# Shaping a minibinder against an HD domain protein

A lone tryptophan stands out among the leucines, valines and threonines of a largely helical site on an HD domain-containing protein from Nitrososphaerota, the target of this 79-residue minibinder. Every structure and binding outcome here is computed, and nothing has been measured.

Target sequence, possibly one domain of the protein: MDKIRQAHDVMKSSHEGQFRDDKVTPYWTHPETVVKTLKLLGVTDHDIICAGYLHDVLEDTEYTSDKIQENFGDRVLSIVNELTFDDDITDEQYWEGCQSMSTDAKWVKVADILTNLGDSGDKSSHFITKRVEALKRLLCDLELYHTK

Starting binder: QLIDFSNMSNKEIAELLKKDDDAFEQYIKFLVKNGNSKVSIDDLPEDEEELEELLENHEPLSVQVFIVIYFRIFLRLAR

Here is the predicted structure of the unmutated complex.
């Protein structure tokens, strides 16, 4: 079984029974949309795609870092770890965290932010502003958006 | 300071965003509020000519769709 298909299967099984904030949409549709976005942005690296599928499994499920290492390797685990933030950080800590992560993780974070903003109709102004600032910083770091 | 995007094509907006940081934040917030869900990421073509046709549309795209197209069309090195 190829690594990408395995990551997709692990993601769906690990998030089984979980829902988005609307309580109707299965949670697994979120990392699936993140990976679709990554591919549309031109990302083809298998480890980055696996990390996109798995980016919330450590935070939100019983799937363990040891299992990520065993099944997907150290690079995938490293990317997923970089994407797992503590609950009690400030906005500035969040932005600095985004800027300090590897290029691999930054791609996943861009796709994650875009997916969250696309599904943000009932989110607060703070939720939106925090993610727009993160997006600006990440795009600048990836040399895809230049400030004067 | 507030930019009126309502009479701009998606392509004109993309060119503005390359030059103006304040425009980027304003436009992304505008798309979150006003973005059109008729074009889904599931329906985006891989072909750049078809993506450019979506940019010629004056209806606002969803934030996700717009940024994907922006990266593909204006950031050739991303492919």
């Amino acid at each position: 079984m190829d690594k990408i298909r395995q990551a997709h299967d692990v993601m769906k099984s690990s998030h089984e029974g979980q829902f988005r904030d609307d309580k109707v949409t299965p949670y697994w549709t979120h990392p699936e949309t993140v990976v679709k976005t990554l591919k549309l942005l031109g990302v083809t690296d298998h480890d980055i795609i696996c990390a996109g599928y798995l980016h919330d499994v450590l935070e939100d499920t019983e799937y363990t870092s040891d299992k990520i290492q065993e099944n997907f390797g150290d690079r995938v685990l490293s990317i997923v770890n970089e994407l797992t933030f503590d609950d009690d950080i400030t906005d500035e800590q969040y932005w600095e965290g985004c800027q300090s992560m590897s290029t691999d993780a930054k791609w996943v974070k861009v796709a994650d932010i875009l997916t969250n903003l696309g599904d943000s109709g009932d989110k607060s102004s703070h939720f939106i502003t925090k993610r727009v600032e993160a997006l600006k910083r990440l795009l600048c770091d990836l040399e895809l958006y230049h400030t004067k | 300071q507030l930019i009126d995007f309502s009479n701009m094509s998606n392509k004109e907006i993309a060119e503005l965003l390359k030059k103006d940081d304040d425009a980027f934040e304003q436009y992304i917030k505008f798309l979150v509020k006003n973005g059109n869900s008729k074009v889904s990421i599931d329906d985006l073509p891989e072909d750049e000519e078809e993506l450019e046709e979506l940019l010629e549309n004056h209806e606002p795209l969803s934030v996700q769709v717009f940024i994907v197209i922006y990266f593909r069309i204006f950031l050739r090195l991303a492919r």

The binder's second helix lies along target residues Leu117, Ile128, Val132, Leu135 and Leu139. Its fourth helix covers Leu40, Leu41 and Leu114, and a binder loop supplies Asp42 for a salt bridge with target Lys36. Each candidate is made from the running best, initially the starting binder, and compared with it. Changes always refer to the binder, and the partners they contact belong to the target.

## The second helix and its surroundings

What happens on changing aspartate 21 to serine and valine 32 to isoleucine, both in the second helix?

Result: The candidate ranks about level and is not kept. Asp21 rests against target Thr147, whereas the shorter serine only grazes Lys136. Ile32 retains valine's contact with target Ile128 but loses Leu117. Elsewhere, binder Leu77 gains contact with Leu41.

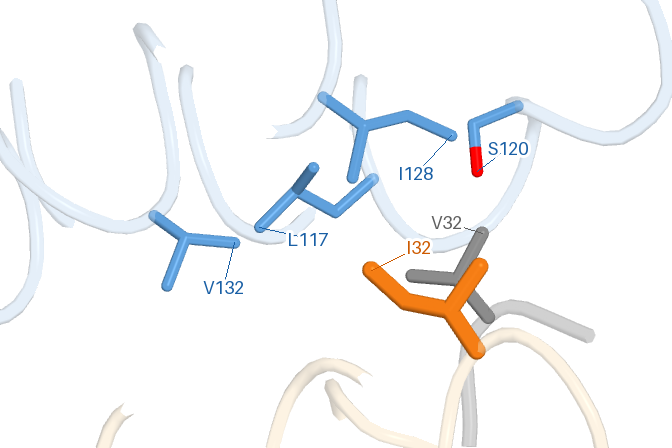
Valine 32 to isoleucine near target Leu117, Ile128 and Val132, with the old side chain gray, the new one orange and target residues blue. Throughout, dashed lines are the polar contacts of just the one model drawn; some don't hold up in repeat predictions, and the text doesn't count them.

How does aspartate 21 to glutamine fare alone?

Result: No real change in affinity is expected. The longer, neutral side chain adds target Lys136 and Tyr145 to its Thr147 contact, with a backbone hydrogen bond to Tyr145. Binder Leu77 gains Leu144, while Phe24 loses Leu135, so gains and losses may cancel.

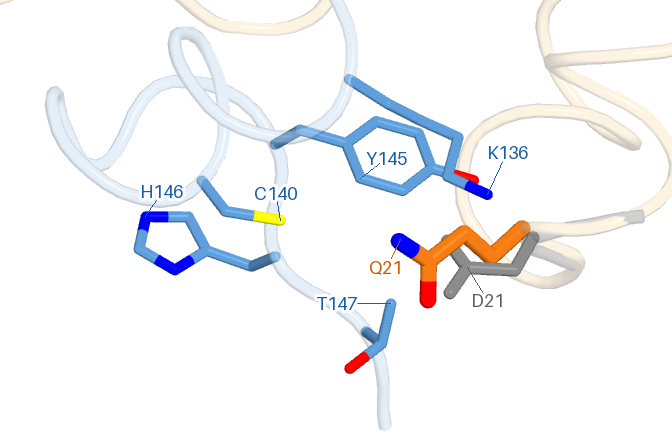
Aspartate 21 to glutamine beside target Lys136, Tyr145 and Thr147.

What about aspartate 20 to proline, in a loop, with phenylalanine 71 to tyrosine, in the fourth helix?

Result: The prediction is a tie. Either residue at 20 merely brushes target Tyr145. Tyr71 keeps Leu41 and Leu144 and trades Leu139 for Trp107, suggesting that this greasy patch can accommodate either aromatic ring.

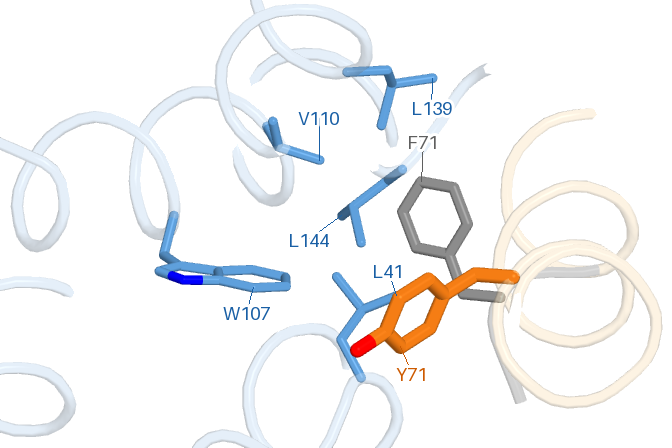
Phenylalanine 71 to tyrosine among target Leu41, Trp107, Leu139 and Leu144.

Where do aspartate 20 to isoleucine and lysine 29 to glutamine leave the design?

Result: It ranks far lower, and the binder cannot be placed reliably. Asp20 is peripheral, while Lys29 in the second helix touches and hydrogen-bonds to target Thr129. With no dependable new contacts to inspect, neither change can be singled out.

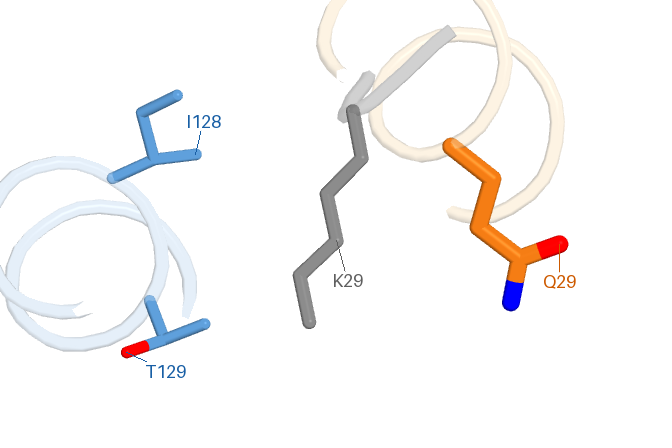
Lysine 29 to glutamine near target Ile128 and Thr129.

What follows from glutamate 25 to isoleucine plus valine 32 to isoleucine?

Result: The score hardly moves. In the second helix, Ile25 lies against target Val132 just as glutamate does, so a greasier side chain finds no new partner. Ile32 again keeps Ile128 without Leu117, and binder Gln64 loses its hydrogen bond to Thr115.

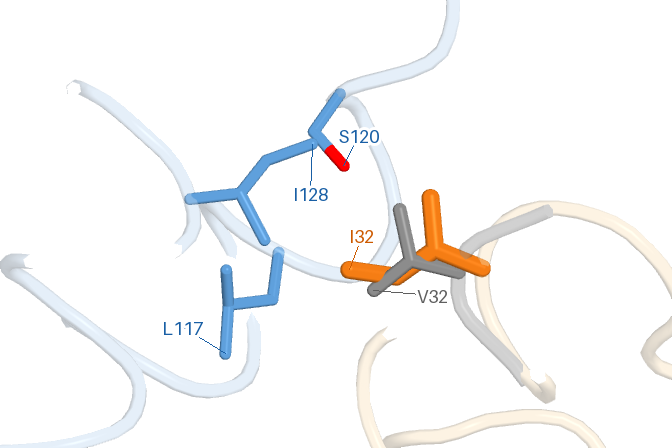
Valine 32 to isoleucine beside target Leu117, Ser120 and Ile128.

## The tail and the hydrophobic face

How does the binder's tail respond to alanine 78 to methionine?

Result: The candidate comes out even in the prediction and is set aside. Alanine skims target Leu41 and Gly42, while the longer methionine settles against Leu41. This contact at the rim apparently adds little.

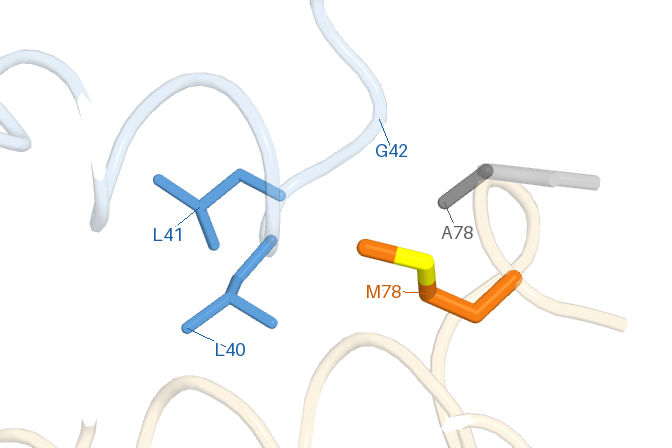
Alanine 78 to methionine near target Leu40, Leu41 and Gly42, with the old binder laid onto the new pose.

What comes of leucine 17 to tyrosine, in the first helix, with phenylalanine 24 to leucine, in the second?

Result: The pair is expected to reduce affinity, and the binder's placement becomes uncertain. Leu17 makes a backbone hydrogen bond to target Tyr145, and Phe24 spreads across Leu135, Lys136, Leu139 and Tyr145. Leucine may fill that space less well than the ring, though the bulkier Tyr17 could also be responsible.

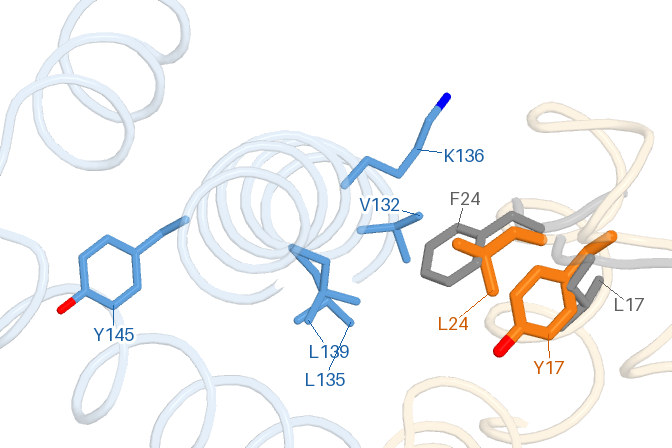
Phenylalanine 24 to leucine and leucine 17 to tyrosine near target Leu135, Lys136, Leu139 and Tyr145.

How do isoleucine 28 to tryptophan and alanine 78 to tryptophan compare?

Result: They fall far behind in the prediction, with no trustworthy arrangement of the complex. Ile28 in the second helix sits against target Val132, and Ala78 lies near Leu41 and Gly42. A large, rigid indole could crowd either spot, even though flexible methionine fits at 78.

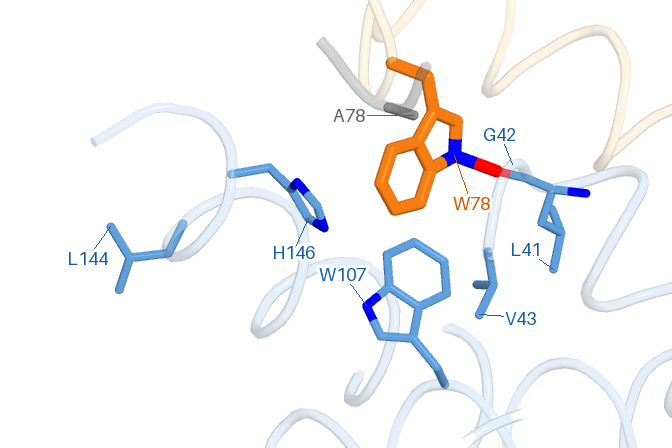
Alanine 78 to tryptophan near target Leu41, Gly42, Val43 and Trp107.

What is the effect of lysine 19 to tryptophan, in the first helix, alongside valine 32 to phenylalanine?

Result: The changes are predicted to destabilize the complex severely, leaving no clear binding position. Lys19 only grazes target Lys148, while Val32 nestles against Leu117 and Ile128. That niche accepts isoleucine but may be too tight for a ring, although Trp19 could contribute too.

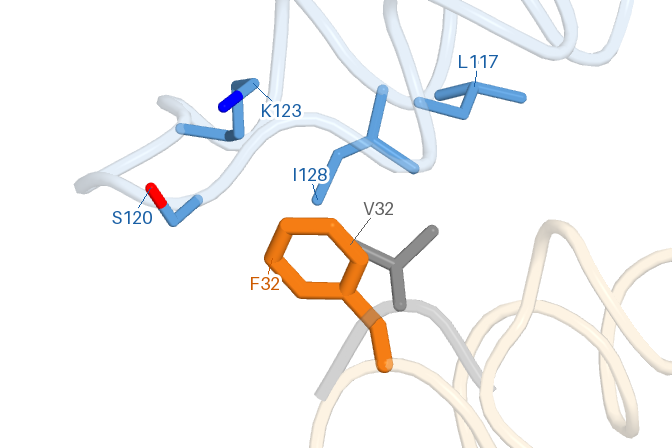
Valine 32 to phenylalanine near target Leu117, Lys123 and Ile128.

What does valine 68 to glutamate do in the fourth helix?

Result: This candidate is far inferior by the score, and its placement is unreliable. Val68 meets target Leu40 and Leu41. A carboxylate there would probably have to shed water without finding a charged partner. Here the loss traces to a single change.

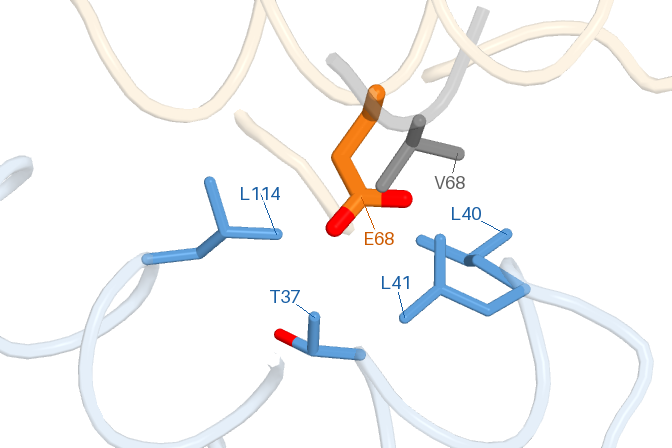
Valine 68 to glutamate among target Thr37, Leu40, Leu41 and Leu114.

## Polar positions around the core

How does the charge reversal of lysine 29 to glutamate play out?

Result: The ranking is essentially unchanged. Glu29 gives up the hydrogen bond and contact with target Thr129 and leans on Val132, while binder Phe24 loses Leu135. Neither that bond nor the positive charge seems essential, so their loss alone is unlikely to explain the earlier glutamine candidate.

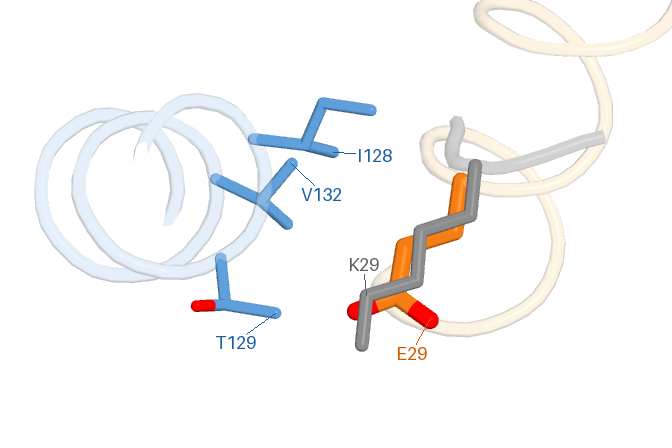
Lysine 29 to glutamate beside target Ile128, Thr129 and Val132.

What about serine 62 to asparagine, in the loop before the fourth helix?

Result: The change is expected to enhance affinity, and the candidate becomes the running best. Serine has no lasting contact with the target, but asparagine hydrogen-bonds to the backbone of Gly118. The longer amide probably bridges a gap that serine cannot, helped by glycine leaving its backbone accessible.

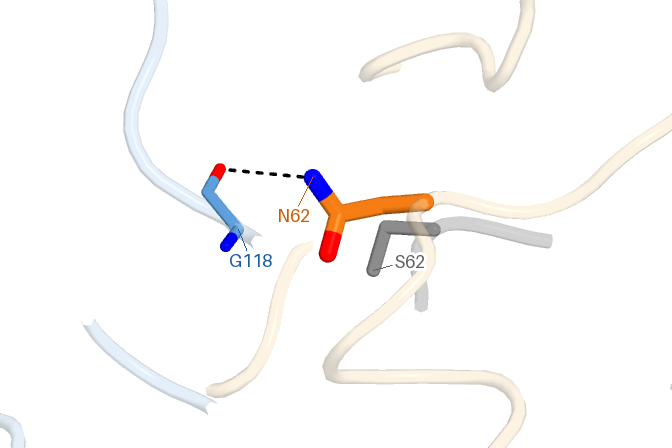
Serine 62 to asparagine beside target Gly118.

With Asn62 in place, how do glutamine 64 to glutamate and isoleucine 73 to leucine fare in the fourth helix?

Result: They rank alongside the running best, which stays. Glu64 preserves the hydrogen bond to target Thr37 and the contact with Leu114, but drops the bond to Thr115. Neither residue at 73 consistently reaches the target.

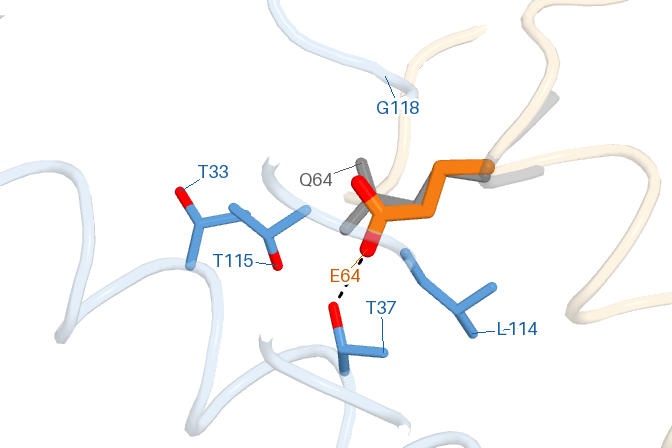
Glutamine 64 to glutamate near target Thr37, Leu114 and Thr115.

What happens with aspartate 21 to asparagine and, in the fourth helix, tyrosine 70 to phenylalanine?

Result: Predicted stability stays about the same, and neither change is kept. Asp21 now rests on target Tyr145, and asparagine adds Thr147. Either ring at 70 just skims Tyr145. Binder Leu77 replaces Leu75 against Leu144, apparently an even exchange.

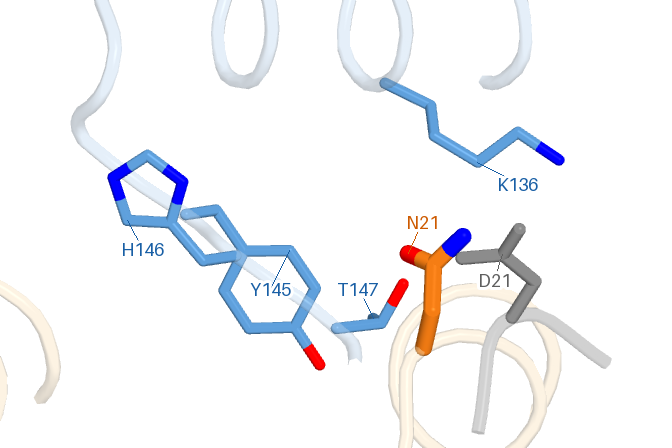
Aspartate 21 to asparagine near target Lys136, Tyr145 and Thr147.

## The two contact helices together

What comes of shortening two side chains, glutamate 25 to aspartate and isoleucine 67 to alanine?

Result: The candidate comes out ahead in the prediction, and both changes join the running best. In the current model Glu25 touches target Val132 and forms a salt bridge with Lys136; aspartate retains only the bridge. Ala67 in the fourth helix still meets Leu114, while binder Phe71 gains Leu114 and Leu135 and Leu75 loses Leu144. Alanine may make room for the ring one turn away, but neither change is tested alone.

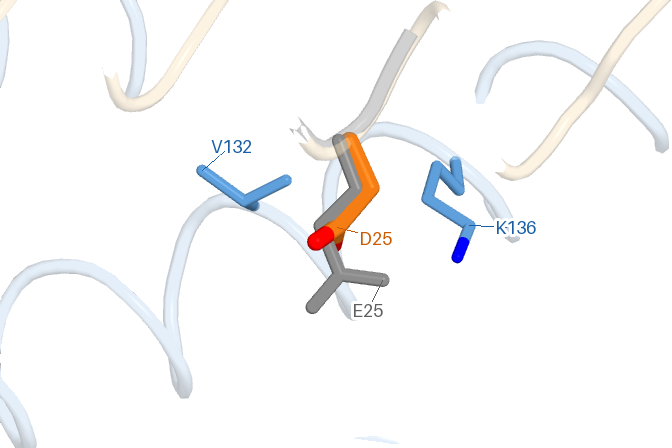
Glutamate 25 to aspartate beside target Val132 and Lys136.

How does this design take lysine 29 to leucine with tyrosine 70 to phenylalanine?

Result: It ranks lower, and the pair is dropped. Lys29 now lies along target Ile128 and Val132, whereas leucine only brushes these and Thr129. Position 70 has no steady contact either way. Looser packing by the shorter, branched leucine is a plausible cause, though it is not isolated.

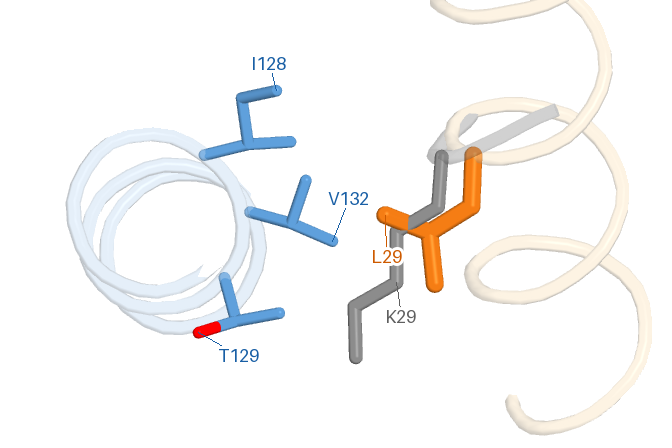
Lysine 29 to leucine near target Ile128, Thr129 and Val132.

What about glutamine 64 to glutamate combined with tyrosine 70 to phenylalanine?

Result: The score is much the same, so the running best stands. This time Glu64 keeps its hydrogen bonds to target Thr37 and Thr115, along with the Leu114 contact, and Phe70 stays clear of the target. Binder Leu17 gains a backbone hydrogen bond to Tyr145, Phe24 reaches Val132 and Asp25 leans on Lys136, but Val68 loses Leu40. The tolerance of Phe70 here points further toward Leu29 as the previous candidate's weakness.

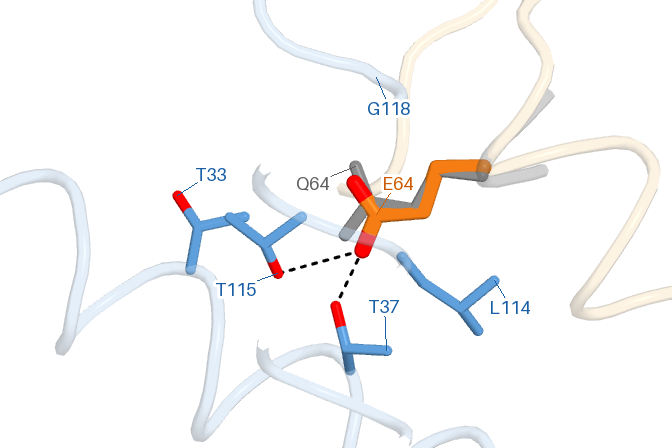
Glutamine 64 to glutamate among target Thr37, Leu114 and Thr115.

## What this target wants from a binder

The best design overall carries serine 62 to asparagine, glutamate 25 to aspartate and isoleucine 67 to alanine. It ranks far higher than the start, and its interface is predicted with confidence.

Final binder: QLIDFSNMSNKEIAELLKKDDDAFDQYIKFLVKNGNSKVSIDDLPEDEEELEELLENHEPLNVQVFAVIYFRIFLRLAR

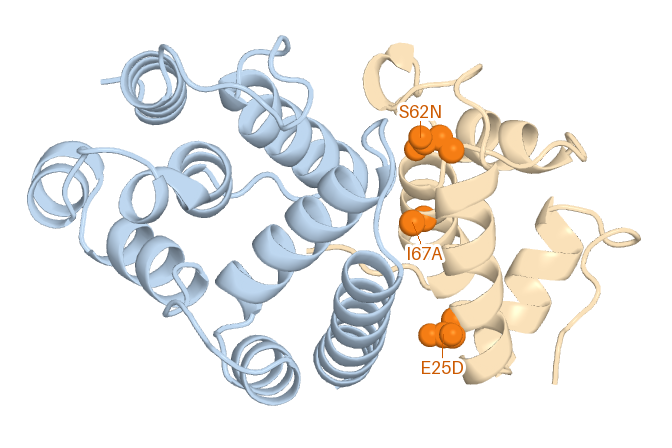
The whole final complex, with the target pale blue, the binder pale orange and side chains that differ from the start as orange spheres.

The predictions favor a closely fitted hydrophobic core. Binder Phe24 covers target Leu135 and Leu139, and Phe71 spans Leu41, Val110, Leu114, Leu135 and Leu139. Compact aliphatic residues complete the fit: Val32 and Val63 at Leu117, Ala67 at Leu114, and Val68 at Leu40 and Leu41. In the binder's tail, Leu77 and Arg79 lie against target Trp107.

Around the core, they favor polar groups with partners in reach. Binder Asn62 bonds to the backbone of target Gly118, the one gain tied to a single change. Gln64 bonds to Thr37 and Thr115, where glutamate also appears acceptable, and Arg72 bonds to the backbone of Leu40. Asp25 and Asp42 pair with target Lys136 and Lys36. Position 29 seems to suit a long, charged side chain, while extra contacts at 21 and 78 bring no predicted benefit.

The clearest thing to avoid is a negative charge at binder position 68. Paired changes give less certain warnings against replacing the ring at 24, putting leucine or glutamine at 29, and introducing bulky aromatics at tight positions such as 28 and 32.